Interviewer: The target is a Rad50/SbcC-type AAA domain-containing protein from Leptotrichia, possibly just one domain of it.

Target sequence: MEFYLLEFRLNGIKNIEKTIEISFYKQDIRNFNRENYNVKGIFGRNGIGKTAVIKGIEILRNIVLDSDYLILKSSLLNEIISKKLKECYLSAEFLVVDKNNKKHIFEHSISLKIENGKIIITKEIINKKS

Starting minibinder: MEAELVYDLDDFPDEDDAQIFFRNVFKYMIEEAAEADGELRLEQVRDGDSIEITISMDLKDPDDVEEVINAIRRILREVREARNQ

Predicted complex (target, then binder):
Amino acid sequence: MEFYLLEFRLNGIKNIEKTIEISFYKQDIRNFNRENYNVKGIFGRNGIGKTAVIKGIEILRNIVLDSDYLILKSSLLNEIISKKLKECYLSAEFLVVDKNNKKHIFEHSISLKIENGKIIITKEIINKKS
Amino acid sequence: MEAELVYDLDDFPDEDDAQIFFRNVFKYMIEEAAEADGELRLEQVRDGDSIEITISMDLKDPDDVEEVINAIRRILREVREARNQ
Repeated sequence: MEFYLLEFRLNGIKNIEKTIEISFYKQDIRNFNRENYNVKGIFGRNGIGKTAVIKGIEILRNIVLDSDYLILKSSLLNEIISKKLKECYLSAEFLVVDKNNKKHIFEHSISLKIENGKIIITKEIINKKS
Repeated sequence: MEAELVYDLDDFPDEDDAQIFFRNVFKYMIEEAAEADGELRLEQVRDGDSIEITISMDLKDPDDVEEVINAIRRILREVREARNQ
């Protein structure tokens, strides 16, 4: 089973208030070719969003992997989530290639809010496309 | 098919327990549905002291629909049994 991140969107991380979108694969996904997949060459201007994007991907990944992540890492997340907004939005679109070479598109998005120092999920969506 | 489930946060000892529980429920539903042939949408929204889960399925095999429904029922039964302590 293979995973490929295709697109990531976020706001509310560090100083990023408006949603930014980063594409990792710009070709027609129906004809996905691993050789054209480029994880690091798609970012826009240097410096400003890059650390926040890396942090956002890491957060979303850890939310999926560890059921208690938001509790155990609440202090860290309080520092990373925008102090102005006290909330953030993370969204990933990814391709799964199963063992039979069938392609599945998943979207995973989550909205988090800081309440009394705790990190609360206010909305989460998983969308599997055929 | 579309199903909607509503939970009251006051039925849990605290919000941390509720959050861990719903993380595990959501992961289990994803795993069951990901193996099915068709489309699936899972949505969770917090509304005050309530959590609403919406499940929309367009699955090709009726047996897959039944399997997802039964998995959801089993998870819900486990929640209710845990709360009766």

Designer: All structures and binding effects here are a model's predictions, presumably reasonable but not measured.

Interviewer: The first mutant combines Ile20→Lys and Glu39→Asn in the binder. Helix residue Ile20 rests against target Asp68 and Ile71, while strand residue Glu39 grazes target Lys128 and Ser130. Any binding penalty?

Designer: None predicted, and no bonus either, so the starting design remains our template. Lys20 has no steady contact and Asn39 stays peripheral, suggesting that Ile20's packing is dispensable.

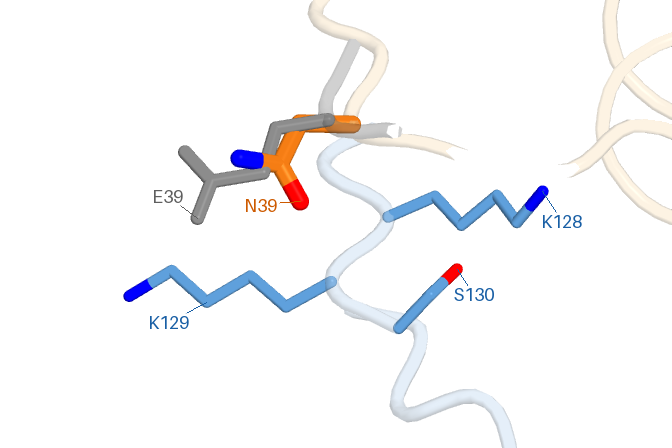
Glu39→Asn near target Lys128, Lys129 and Ser130, with the old side chain gray, the new one orange and target residues blue. Each close-up shows one of several predicted models, with close polar atoms joined by dashes; the description keeps to bonds found in a majority of the models.

Interviewer: Next come Ile30→Ala and Glu39→Arg. Ile30, on the helix, touches target Ile126. Which binds more tightly, mutant or template?

Designer: Neither; the predictions look equivalent. Ala30 still reaches Ile126, and Arg39 only skims the target, which may explain why reversing the charge is tolerated.

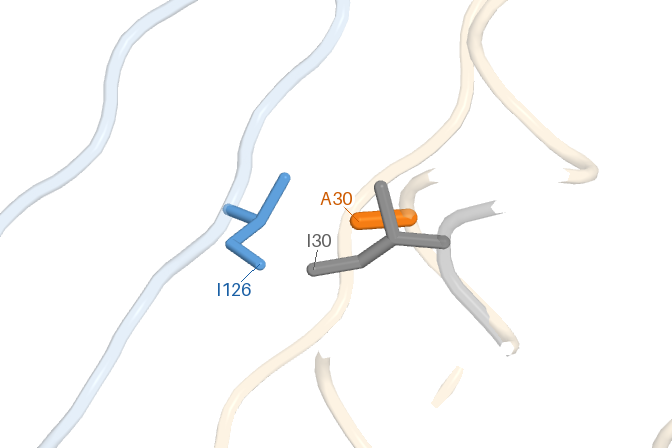
Ile30→Ala beside target Ile126.

Interviewer: Helix residue Gln19 lies against target Leu70. Is binding preserved with Gln19→Glu?

Designer: No, predicted binding is reduced. Glu19 touches target Ile71 instead, and binder Arg46 loses its packing against target Thr122. A charge may be unwelcome beside these hydrophobic residues.

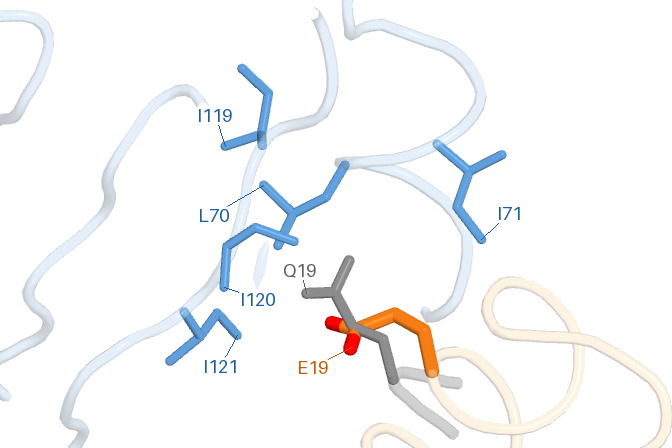
Gln19→Glu near target Leu70, Ile71 and Ile121.

Interviewer: What would you expect from Glu39→Asp with Arg41→Tyr? Arg41, on the strand, contacts target Ile125.

Designer: Much stronger predicted binding, and this mutant becomes the template. Asp39 meets target Lys129, while Tyr41 covers target Ile125 and Asn127. Binder Gly38 gains a backbone hydrogen bond with target Ser130, and binder Asp37 a salt bridge with target Lys102. Extended strand pairing and one less positive charge near these lysines could both help, but neither mutation can be credited alone.

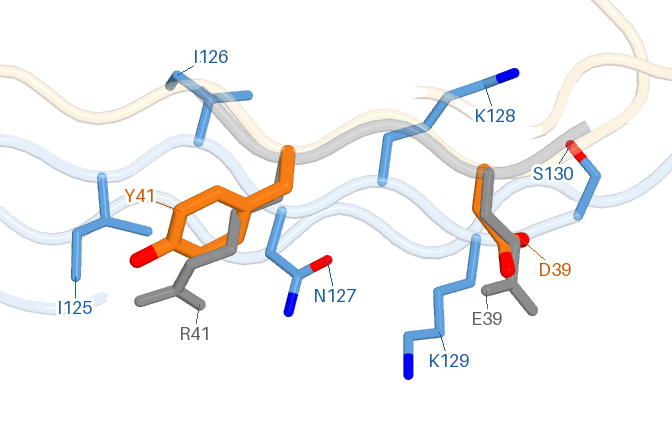
Arg41→Tyr and Glu39→Asp along target Ile125 through Ser130.

Interviewer: Tyr41→Leu replaces that ring over target Ile125 and Asn127. Does the binder attach better?

Designer: No, it's modelled about as before, so Tyr41 stays. Leu41 keeps only the Asn127 contact, while binder Glu43 gains a salt bridge with target Lys123. The ring seems optional.

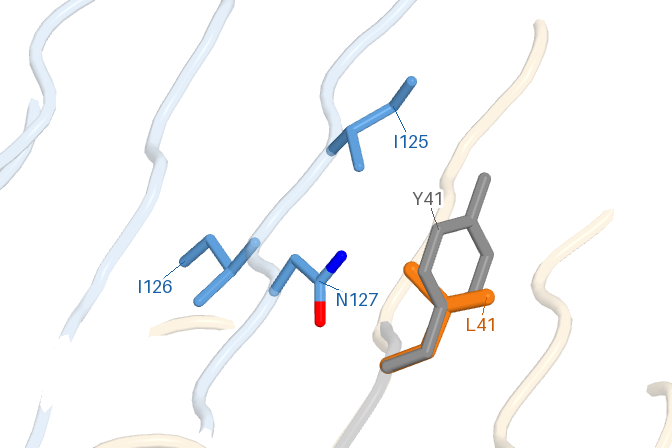
Tyr41→Leu opposite target Ile125 and Asn127.

Interviewer: Strand residue Leu40 touches target Lys128 and pairs with its backbone. Any penalty from Leu40→Ile?

Designer: None; it's a predicted bonus, and Ile40 joins the template. It keeps the backbone bond but loses the packing. The helix's contacts change: Phe22 gains target Glu124 and Ile126, and Phe26 gains target Val64, while Asp16 and Gln19 lose their partners. Beta-branched isoleucine suits strands and may seat the helix differently.

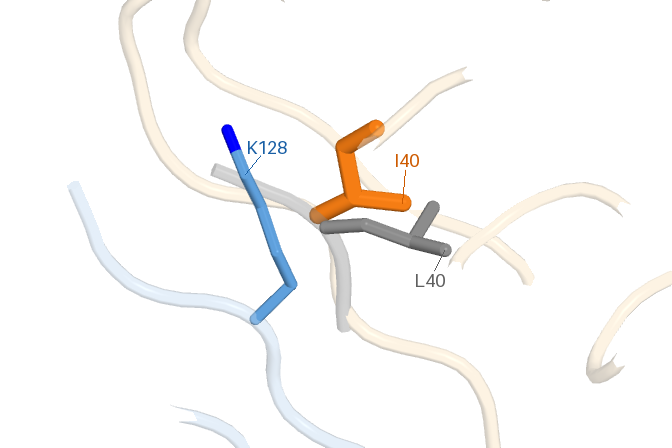
Leu40→Ile beside target Lys128.

Interviewer: Now take Phe22→Val with Leu42→Tyr. Phe22 lies on target Glu124 and Ile126; strand residue Leu42 touches Ile126 and pairs with its backbone. Does mutant or template bind more tightly?

Designer: The template, by prediction. Tyr42 keeps the pairing and adds a hydrogen bond to Glu124, but Val22 has no steady contact. Lost packing or crowding by tyrosine could be responsible.

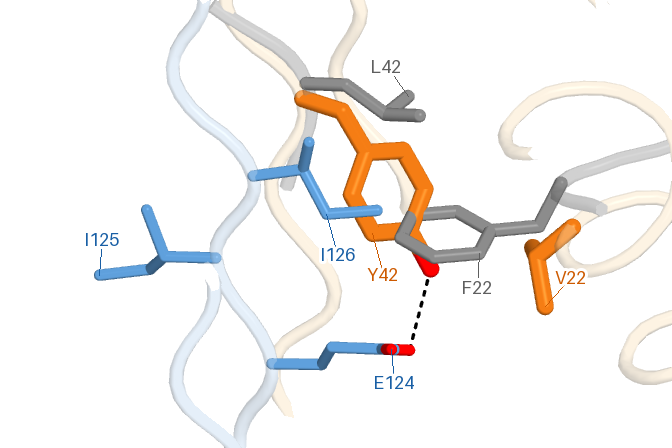
Leu42→Tyr and Phe22→Val near target Glu124, Ile125 and Ile126.

Interviewer: Helix residue Ala34 sits against target His104 and Phe106, its backbone hydrogen-bonding to target His104 and Lys128. Does Ala34→Val preserve binding?

Designer: Yes, essentially, in the model, and Ala34 stays. Valine also reaches target Met1, Val96 and Asp98, but the hydrogen bonds disappear and binder Met29 loses packing. Gains and losses may cancel.

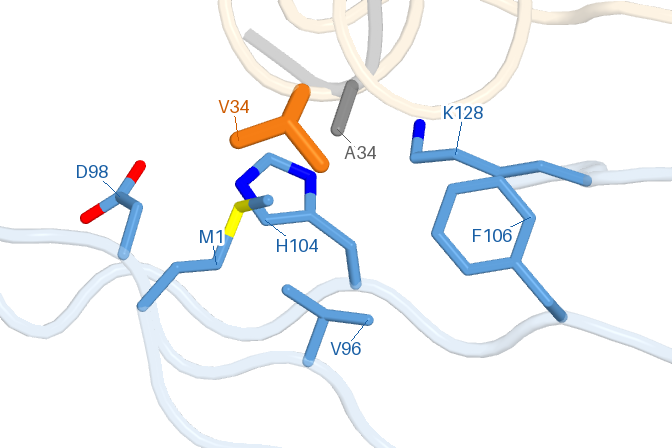
Ala34→Val among target Met1, Val96, Asp98, His104 and Phe106.

Interviewer: What would Glu31→Asn with Leu42→Lys do? Glu31, on the helix, only brushes target Met1, and Leu42 rests on target Ile126.

Designer: Probably weaken binding, the model says. Both replacements keep those contacts, so the contacts don't explain it. Lysine's charge may suit Ile126 poorly, or asparagine may destabilize the helix.

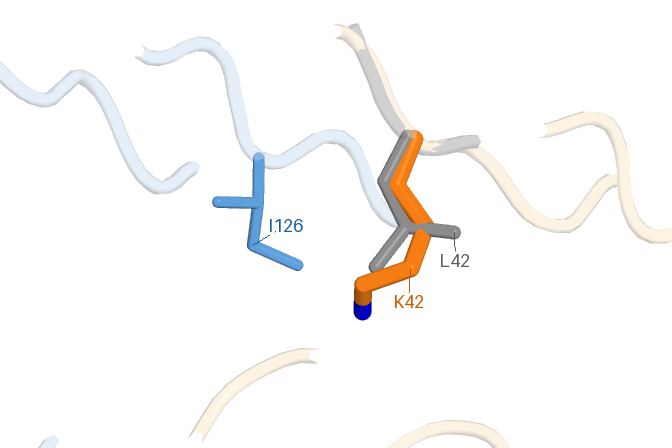
Leu42→Lys against target Ile126.

Interviewer: Consider Phe26→Leu with Tyr41→Met. Phe26 nestles among target Val64, His108 and Ile126, and Tyr41 spans target Ile125 and Asn127. Does the binder attach better?

Designer: No, about as before in the prediction. Leu26 keeps all three partners, while Met41 keeps only Asn127. Nonaromatic hydrophobic side chains seem adequate at both positions.

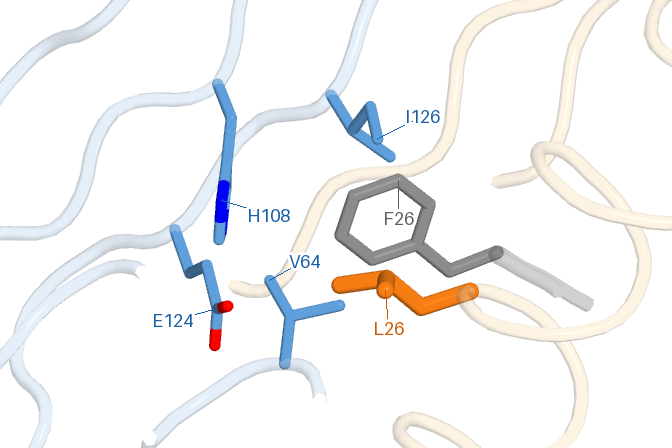
Phe26→Leu near target Val64, His108 and Ile126.

Interviewer: Any penalty from Phe22→His, at the position touching target Glu124 and Ile126?

Designer: Yes, a predicted penalty. His22 merely grazes Glu124, and binder Met29 loses target Phe106 and Ile126. A polar ring may fit poorly at this hydrophobic edge and unsettle the helix.

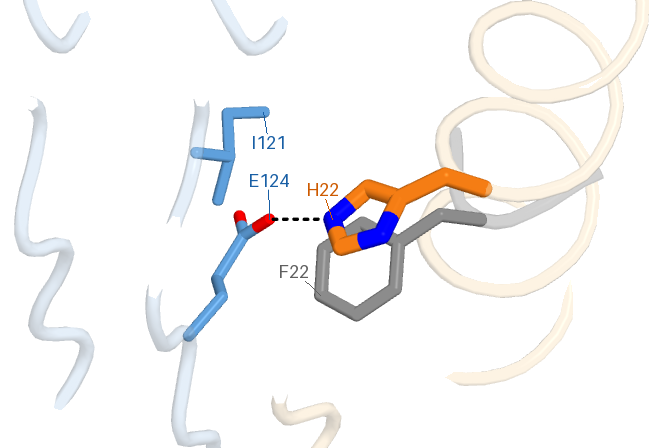
Phe22→His near target Ile121 and Glu124, with the old binder overlaid on the new pose.

Interviewer: Pair Phe22→His with Phe26→Thr, replacing the ring against target Val64, His108 and Ile126 too. Which binds more tightly, this or the template?

Designer: The template is predicted to. The binder shifts, and both new residues hydrogen-bond to target Glu124, but position 26 leaves Val64 and His108. Those bonds apparently can't replace hydrophobic packing. Since His22 alone already does worse, threonine's share is unclear.

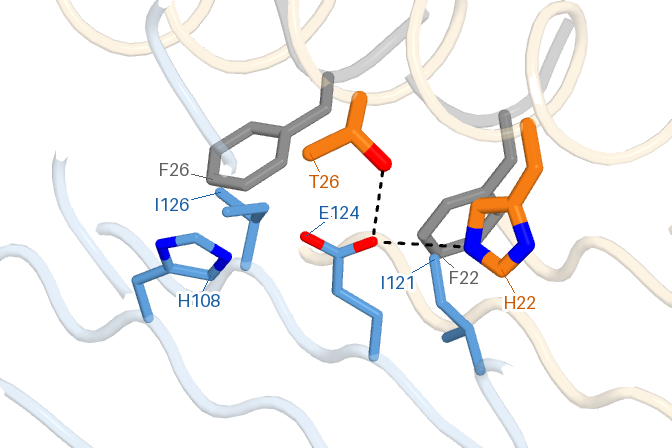
Phe26→Thr and Phe22→His near target His108, Ile121, Glu124 and Ile126, with the old binder overlaid on the new pose.

Interviewer: Is binding preserved with Glu31→Tyr and Ala36→Asn? Glu31 skims target Met1, and the backbone of loop residue Ala36 hydrogen-bonds to target Lys128 and Ser130.

Designer: Yes, predicted binding is essentially preserved. Tyr31 settles against target Met1 and Phe3 without evident benefit. Asn36 keeps both bonds, presumably because they need no particular side chain.

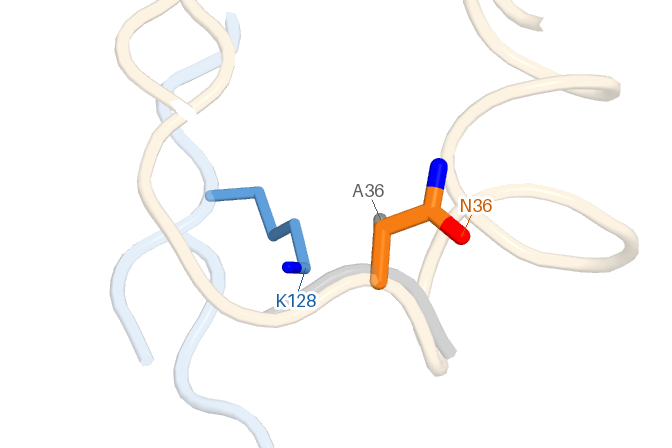
Ala36→Asn beside target Lys128.

Interviewer: What do you expect from Phe22→Gly with Arg46→Ile? Phe22 covers target Glu124 and Ile126; strand residue Arg46 touches target Ile120 and Thr122, pairing with the latter's backbone.

Designer: Probably no change in predicted binding. Gly22 has no steady contact, and Ile46 keeps only the backbone bond. Binder Phe26 trades target Val64 and His108 for Glu124 and Ile125, perhaps compensating. So lost Phe22 packing may not fully explain the earlier penalties.

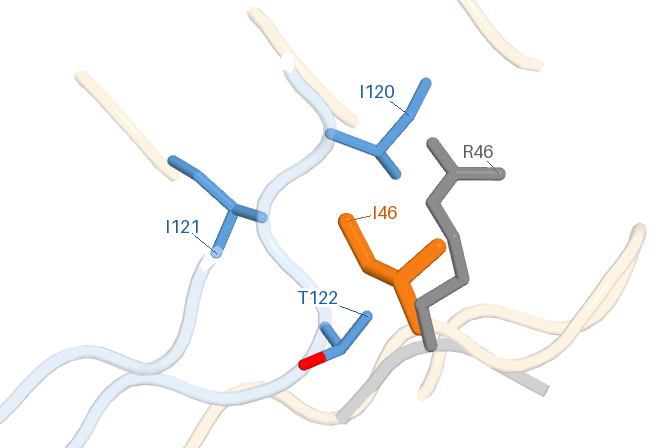
Arg46→Ile opposite target Ile120, Ile121 and Thr122.

Interviewer: In this template, Ile30 contacts target Phe3, Phe94 and Phe106. Does Ile30→Val make the binder attach better?

Designer: No, the computed attachment is about as before. Val30 loses Phe94 but keeps the other two rings, which seems sufficient.

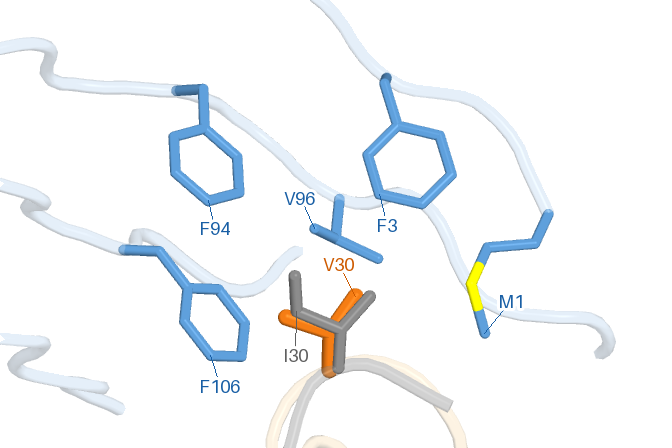
Ile30→Val near target Phe3, Phe94 and Phe106.

Interviewer: Loop residue Asp37 makes only glancing contact with target Ser130. Any penalty from Asp37→Asn?

Designer: None predicted, and no bonus, so Asp37 stays. Asn37 is equally peripheral, suggesting that the charge matters little here.

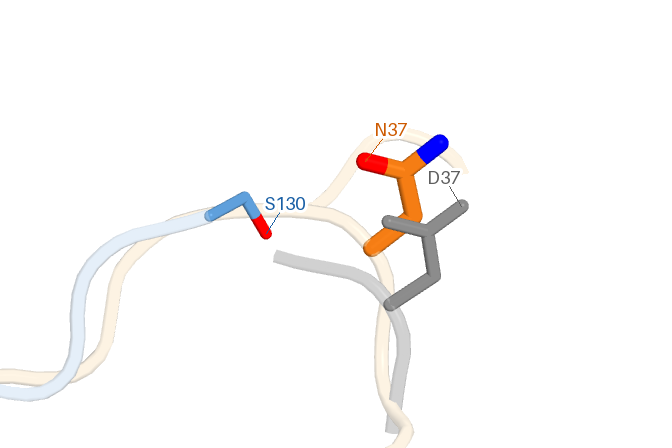
Asp37→Asn near target Ser130.

Interviewer: Which design is best overall?

Designer: The one carrying Glu39→Asp, Leu40→Ile and Arg41→Tyr. It is predicted to bind far better than the start, with a confidently modelled interface.

Final sequence: MEAELVYDLDDFPDEDDAQIFFRNVFKYMIEEAAEADGDIYLEQVRDGDSIEITISMDLKDPDDVEEVINAIRRILREVREARNQ

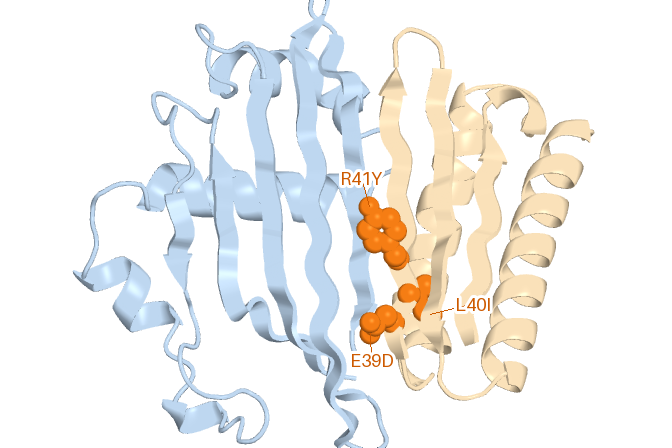
The whole final complex, with the target pale blue, the binder pale orange and the changed side chains as orange spheres.

Interviewer: What does this target want from a binder?

Designer: The predictions favor a strand paired with the target's own. The backbones of binder residues 40, 42, 44 and 46 bond to target Lys128, Ile126, Glu124 and Thr122, and residues 34, 36 and 38 secure the end near target Lys128 and Ser130. Along that strand, they favor isoleucine at 40, leucine at 42, and aspartate at 39 together with an uncharged residue at 41, whether tyrosine, leucine or methionine.

The helix supplies hydrophobic cover: phenylalanine or leucine at 26 against target Val64, His108 and Ile126, Met29 against target Phe106 and Ile126, and isoleucine or valine at 30 against the target's phenylalanines. Phe22 is worth keeping, though apparently not indispensable, and extra bulk at 31 or 34 brings no predicted gain.

The predictions argue against histidine at 22 and, in the starting design, glutamate at 19. Tyrosine or lysine at 42, valine at 22, threonine at 26 and asparagine at 31 are also suspect, though each appears only alongside another mutation.